Designing a minibinder against a DUF4258 domain protein

A phenylalanine at the end of a helix, with a tryptophan in the loop just beyond it, is the landmark of this site. The target is a DUF4258 domain-containing protein from the Patescibacteria group, and the binder is a 70-residue helical minibinder. All structures and outcomes here are predicted by computation, not measured in a laboratory.

Target sequence: MKIIFTKHALEKFAVLESFGWKISKNKICQTLLKPRWSGKSNFGQGTAMDLVDKTHIIRVIFNKEKDENDDIIKVVTFHVARRGTYESTK

Starting binder: MTKEEFLARLRAEVRRDPSDSARYQLRAARRIRERARALGFSEREVREILREFNYFMFEVADEEVMREYQ

The two are predicted to dock like this:
Amino acid sequence: MKIIFTKHALEKFAVLESFGWKISKNKICQTLLKPRWSGKSNFGQGTAMDLVDKTHIIRVIFNKEKDENDDIIKVVTFHVARRGTYESTK
Amino acid sequence: MTKEEFLARLRAEVRRDPSDSARYQLRAARRIRERARALGFSEREVREILREFNYFMFEVADEEVMREYQ
Repeated sequence: MKIIFTKHALEKFAVLESFGWKISKNKICQTLLKPRWSGKSNFGQGTAMDLVDKTHIIRVIFNKEKDENDDIIKVVTFHVARRGTYESTK
Repeated sequence: MTKEEFLARLRAEVRRDPSDSARYQLRAARRIRERARALGFSEREVREILREFNYFMFEVADEEVMREYQ
């Protein structure tokens, strides 16, 4: 599995920090590899979620793409949400 | 001004002149923090304001990016 980030996604680390959330690239990757919850966005993209504290989640929005020999996860964006907003599935 | 009135004003400003760039989001967060402190909100209230605005910014900025990559 290969994880790549859009330009927007790379910029979101600083954006979230400016709003008070420290989210590392490692946290994003671990959330994709071992999500506590998963789902679909309103546009059909995959979502992967994990806790950032007792009441908040990180929610990663991604597309799966196919290279000839590799599965590619392209991170479109991510955001912090209140726990309970998105993680209705198991 | 109450926290809720301030947030409503901030959201109206974004709707009047929307931008989905990360540079805009960074400037907005800095500006909001400065404005909230100048209005006399406590540091706890400032964090709450930024948190609430962050949820709104996902709706107006990140969804456009998501739509582009569907």

The binder's second helix lies along the target helix that ends in Phe19. Its third helix passes the same phenylalanine, crosses the target's strands and reaches the loop bearing Phe43. Each round alters the running best, initially the starting binder.

Round 1. L50Y/D62R underperforms the start in silico by a wide margin and is dropped. In the third helix, binder Leu50 originally rests on target Phe19, while Asp62 hydrogen-bonds to target His8 and Thr77 and pairs with Lys12. The variant cannot be placed reliably on the target. Arginine may be repelled by that lysine, or tyrosine may be too bulky, but the two effects are not separated.

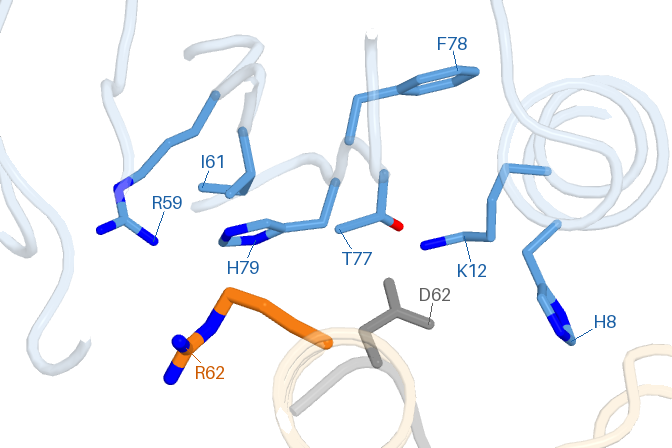
D62R, with the old side chain gray, the new one orange and target residues, including His8, Lys12 and Thr77, blue. Here and below, any dashes link polar atoms that lie close in one sampled model; a bond that most other predictions lack is treated as absent in the text.

Round 2. R51F/M66A underperforms in silico and is set aside. In the running best, binder Arg51 lies against target Trp21, and Met66 nestles among target Phe43, Ile61 and Thr77. Alanine would plausibly leave that largely nonpolar patch uncovered, although with two changes and no trustworthy model of the complex, the cause stays open.

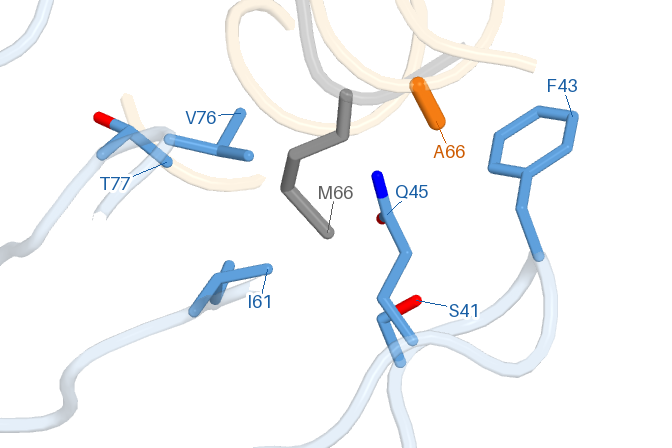
M66A near target Phe43, Ile61 and Thr77.

Round 3. With L26F/L50Y, the design underperforms in silico, so the start stands. Binder Leu26 had covered target Ala14 and Val15, and Leu50 target Phe19, but neither aromatic replacement keeps a lasting contact. Binder Gln25 and Ala29 also lose their hold on the target helix, suggesting that one or both rings disturb the close fit between helices.

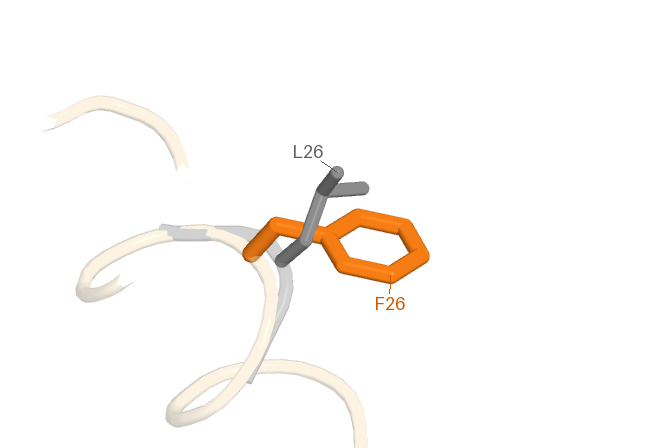
L26F, with the old binder overlaid on the new pose and no target residue near enough to draw.

Round 4. D62Y performs on a par with the running best and is not adopted. The aspartate's hydrogen bonds and salt bridge give way to ring packing against target Phe43 and Ile61. Nearby, binder Phe58 takes over from Met66 against target Thr77. New packing may offset the lost polar contacts, so a negative charge appears dispensable here.

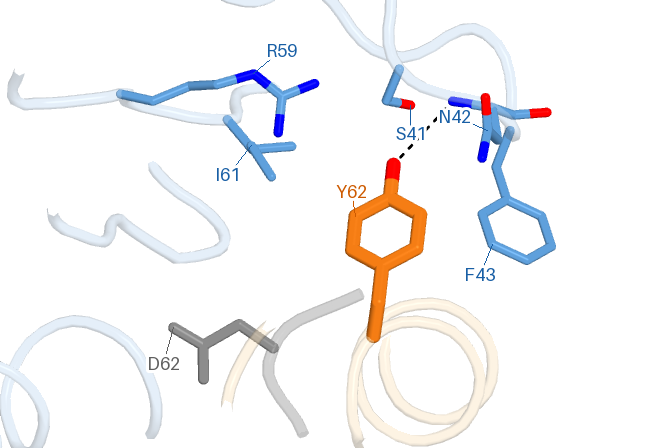
D62Y near target Phe43, Arg59 and Ile61, with the old binder overlaid on the new pose.

Round 5. Y69L makes little difference in silico, and the tyrosine stays. Near the binder's C-terminus, Tyr69 touches target Thr6 and Val76 and makes a backbone hydrogen bond to target Asn63. Leucine retains only Val76, which suggests that a modest hydrophobic contact suffices.

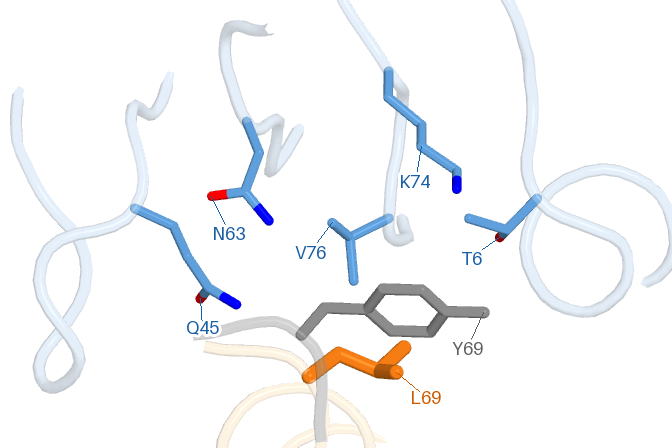
Y69L beside target Thr6, Asn63 and Val76.

Round 6. A22L/Y69F comes out level with the running best and is not kept. Binder Ala22 meets only target Glu11, whereas leucine also reaches His8 and Val15. Binder Phe69 preserves the tyrosine's contacts and adds a backbone hydrogen bond to target Gln45. Extra contacts need not mean stronger predicted binding.

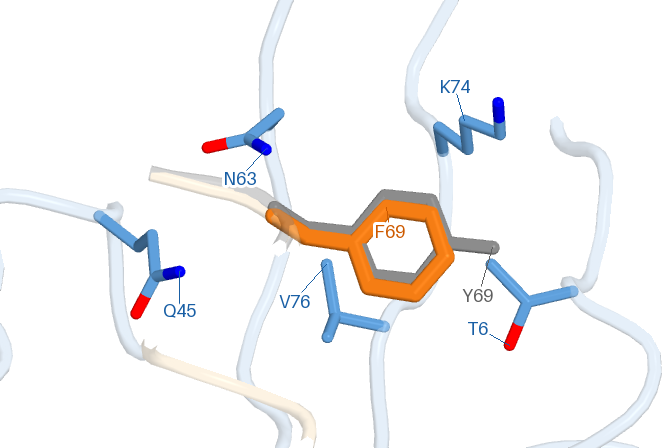
Y69F among target Thr6, Gln45, Asn63 and Val76.

Round 7. R33E roughly matches the running best, which remains in place. The hydrogen bond from binder Arg33 to the backbone of target Ser18 disappears, and glutamate finds no stable partner. Since even a charge reversal is tolerated, this second-helix position probably contributes little.

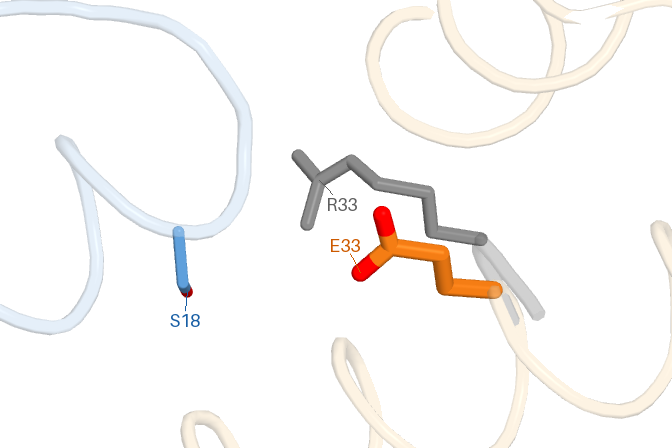
R33E next to target Ser18.

Round 8. For R33L/F58H the result is a tie, and neither change is retained. Leucine also gives up the bond to target Ser18. Binder His58 lies against target His79 as phenylalanine did and adds a hydrogen bond to it, while binder Asn54 gains one to the backbone of target Val80. These gains and losses may be small or may cancel.

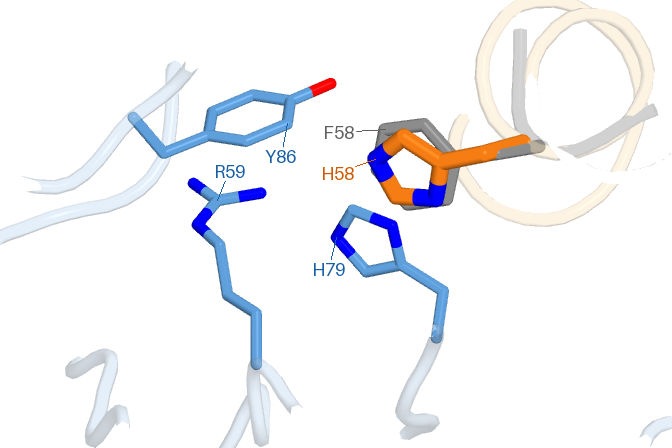
F58H with target Arg59, His79 and Tyr86.

Round 9. D20P outperforms the start in silico and becomes the running best. This binder loop residue only grazes target His8 in either form, so the contacts do not explain the gain. Proline restricts backbone motion and might steady the loop leading into the second helix.

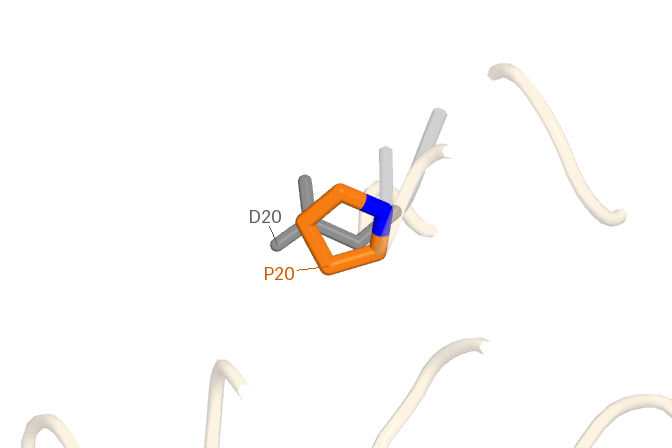
D20P, with no target residue close enough to show.

Round 10. F53M/N54Q outperforms the running best in silico, and both changes join Pro20. Binder Phe53 had leaned on target Phe19, which methionine scarcely reaches in this model. Binder Gln54 keeps the asparagine's contact with Phe19, adds target Leu16 and hydrogen-bonds to the backbone of target Val80. Its extra methylene plausibly lets it bridge helix and strand, though the gain belongs to the pair.

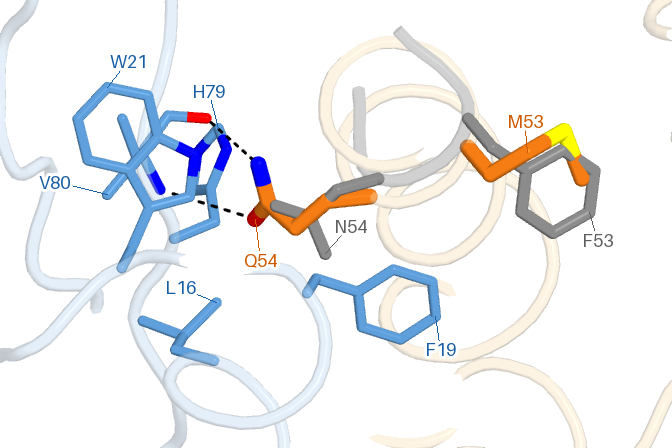
F53M/N54Q near target Leu16, Phe19 and Val80.

Round 11. F58Y leaves performance about the same and is not carried forward. The binder ring still sits on target His79, touches Ile61 and now hydrogen-bonds to Arg59. That bond may do no more than repay the cost of taking the hydroxyl out of water.

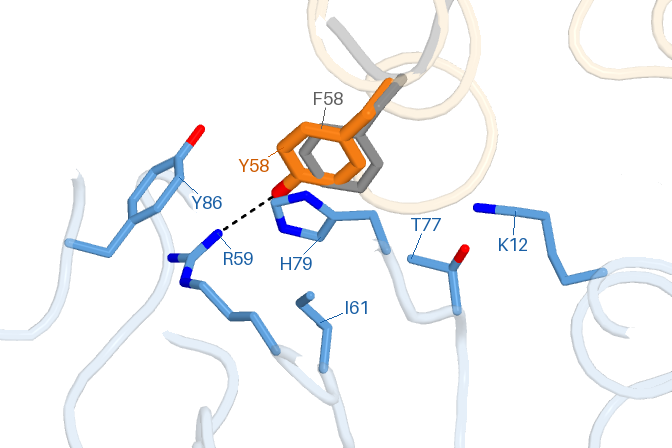
F58Y facing target Arg59, Ile61 and His79.

Round 12. Q54A/V65I severely underperforms in silico and is discarded. Binder Ala54 still touches target Phe19 but loses Leu16 and the bond to Val80, whereas binder residue 65 meets target His8 as either valine or isoleucine. The missing glutamine bridge is the likelier cause, although a cost from isoleucine cannot be excluded.

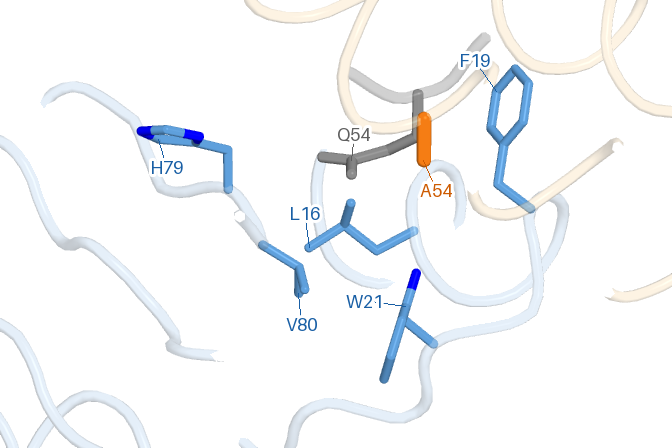
Q54A with target Leu16, Phe19 and Val80.

Round 13. The pair Y55G/E63Q outperforms in silico and gives the new running best. Binder Tyr55 had hydrogen-bonded to target His56 and covered Val80, Ala81 and Arg82; glycine hardly brushes Val80. Binder residue 63 largely lets go of target Phe43. Meanwhile, binder Arg51 gains a hydrogen bond to the backbone of target Gly20, and Gln54 reaches target Trp21. Removing the ring may let the helix settle against this loop, but removing the glutamate's charge could also matter.

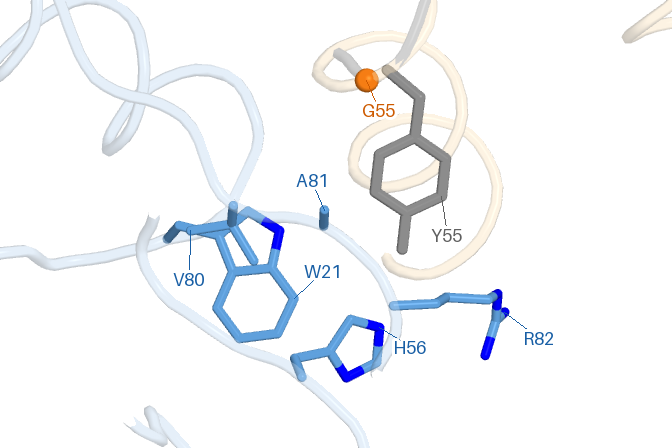
Y55G near target Trp21, His56, Val80 and Arg82.

Round 14. R51H ties with the running best, so arginine stays. Histidine keeps the bond to target Gly20 and the packing against Trp21, though a backbone bond to target Phe19 and the contact between binder Gln54 and Trp21 disappear. Either side chain apparently suits this loop by offering a flat group that can donate a hydrogen bond.

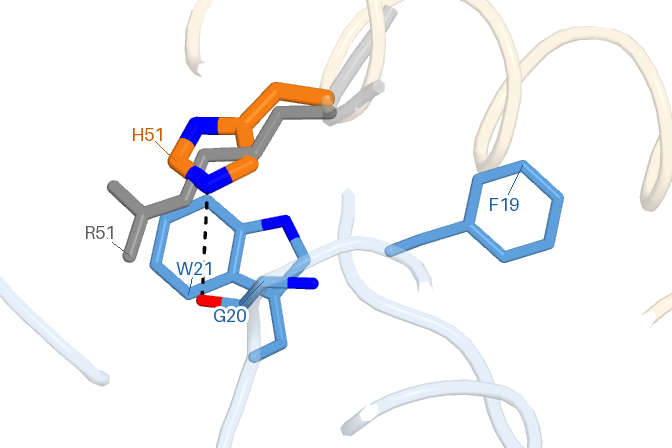
R51H beside target Phe19, Gly20 and Trp21.

Round 15. L50Y/Q70M underperforms in silico and is rejected. Binder Tyr50 keeps the leucine's contact with target Phe19 and adds Gly20, while the binder's last residue stays on target Phe43, so the contacts show no obvious defect. Every variant containing L50Y has lost ground, which casts suspicion on the tyrosine, but it is never tested alone.

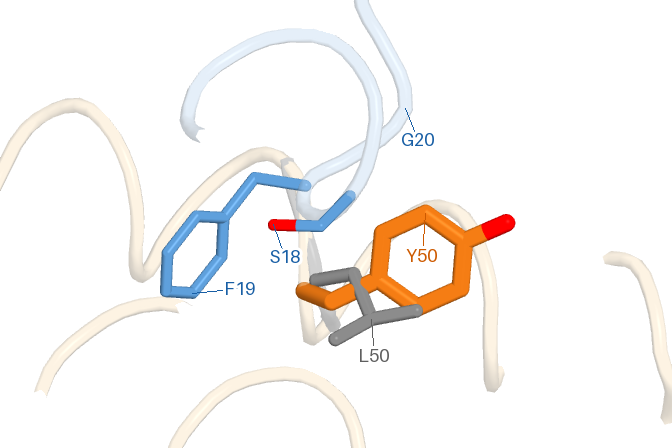
L50Y near target Ser18, Phe19 and Gly20.

Round 16. With P20H, performance holds steady, and proline is retained. Histidine, like proline, makes only glancing contact with target His8. This weakens the idea that rigidity explains round 9; losing the aspartate may matter more than gaining proline.

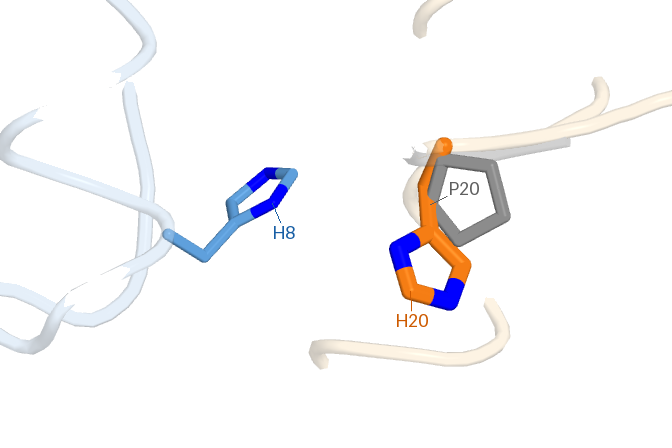
P20H near target His8.

Round 17. Q54Y underperforms the running best in silico and is not kept. Tyrosine spreads over target Lys12, Val15, Leu16, Phe19 and His79 and hydrogen-bonds to Lys12, but gives up Trp21 and the Val80 backbone bond. Binder Asp62 also loses its bond to target Thr77. This single change suggests that a slender, well-placed amide fits here better than a broad ring.

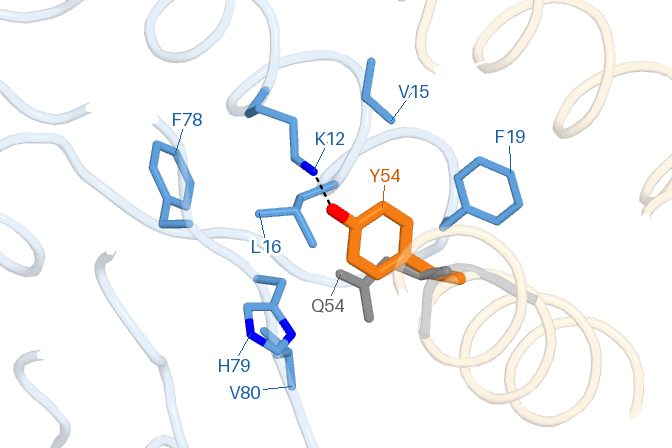
Q54Y among target Lys12, Leu16, Phe19, His79 and Val80.

Round 18. R51H/F58W performs much like the running best and does not replace it. Binder His51 behaves as before. Binder Trp58 stays on target His79, trades Ile61 for Thr77 and hydrogen-bonds to Tyr86, while binder Asp62 loses its bonds to target His8 and Thr77. The larger ring may gain contacts at its neighbor's expense.

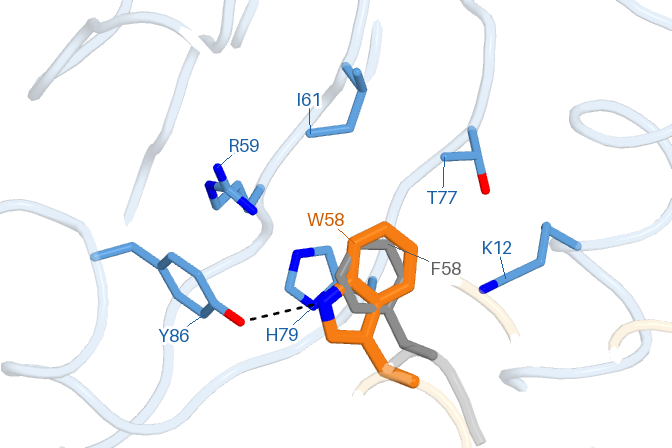
F58W beside target Thr77, His79 and Tyr86.

Round 19. R51Y/F58T underperforms heavily in silico and is dropped. Binder Tyr51 keeps target Trp21 but abandons the bonds to Phe19 and Gly20, reaching instead to His56 and the stretch from Val80 to Arg82. Binder Thr58 retains target His79 but loses Ile61. Either the released loop or the exchange of a ring for a small, branched residue that favors helices less could be responsible.

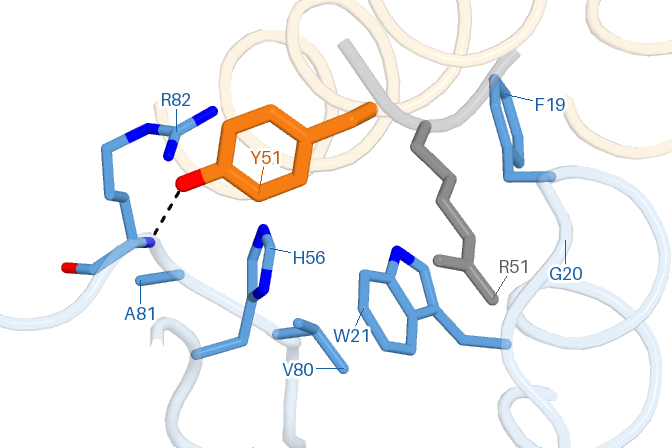
R51Y with target Gly20, Trp21, His56 and Arg82.

The best design overall comes from round 13. It carries D20P/F53M/N54Q/Y55G/E63Q and far outperforms the start in silico, with a confidently predicted interface.

Final binder: MTKEEFLARLRAEVRRDPSPSARYQLRAARRIRERARALGFSEREVREILREMQGFMFEVADQEVMREYQ

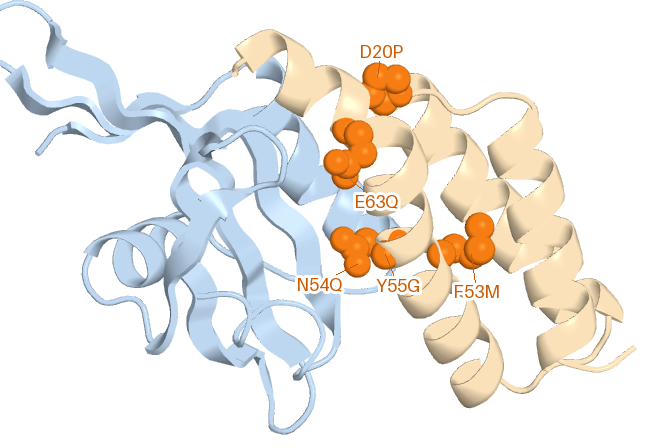
The whole final complex, with the target pale blue, the binder pale orange and side chains that differ from the start as orange spheres.

The predictions favor a binder that surrounds target Phe19 and its helix with aliphatic side chains, here Leu26, Ala29, Leu50, Met53 and Met57. The clearest preference is for glutamine at binder position 54, linking that helix to the backbone of target Val80. Beside it, they favor arginine or histidine at 51 to bond with the target loop, and glycine at 55 together with glutamine at 63. Over the target's strands, binder position 58 accepts several aromatic rings, 62 accepts aspartate or tyrosine, and methionine at 66 is worth keeping. Proline or histidine is preferred to aspartate at 20, while 22, 33 and 69 tolerate the replacements tried. The predictions argue against tyrosine at 54 and, on the evidence of paired changes only, against alanine at 54 or 66, phenylalanine at 26, tyrosine at 50, either of those rings at 51, threonine at 58 and arginine at 62.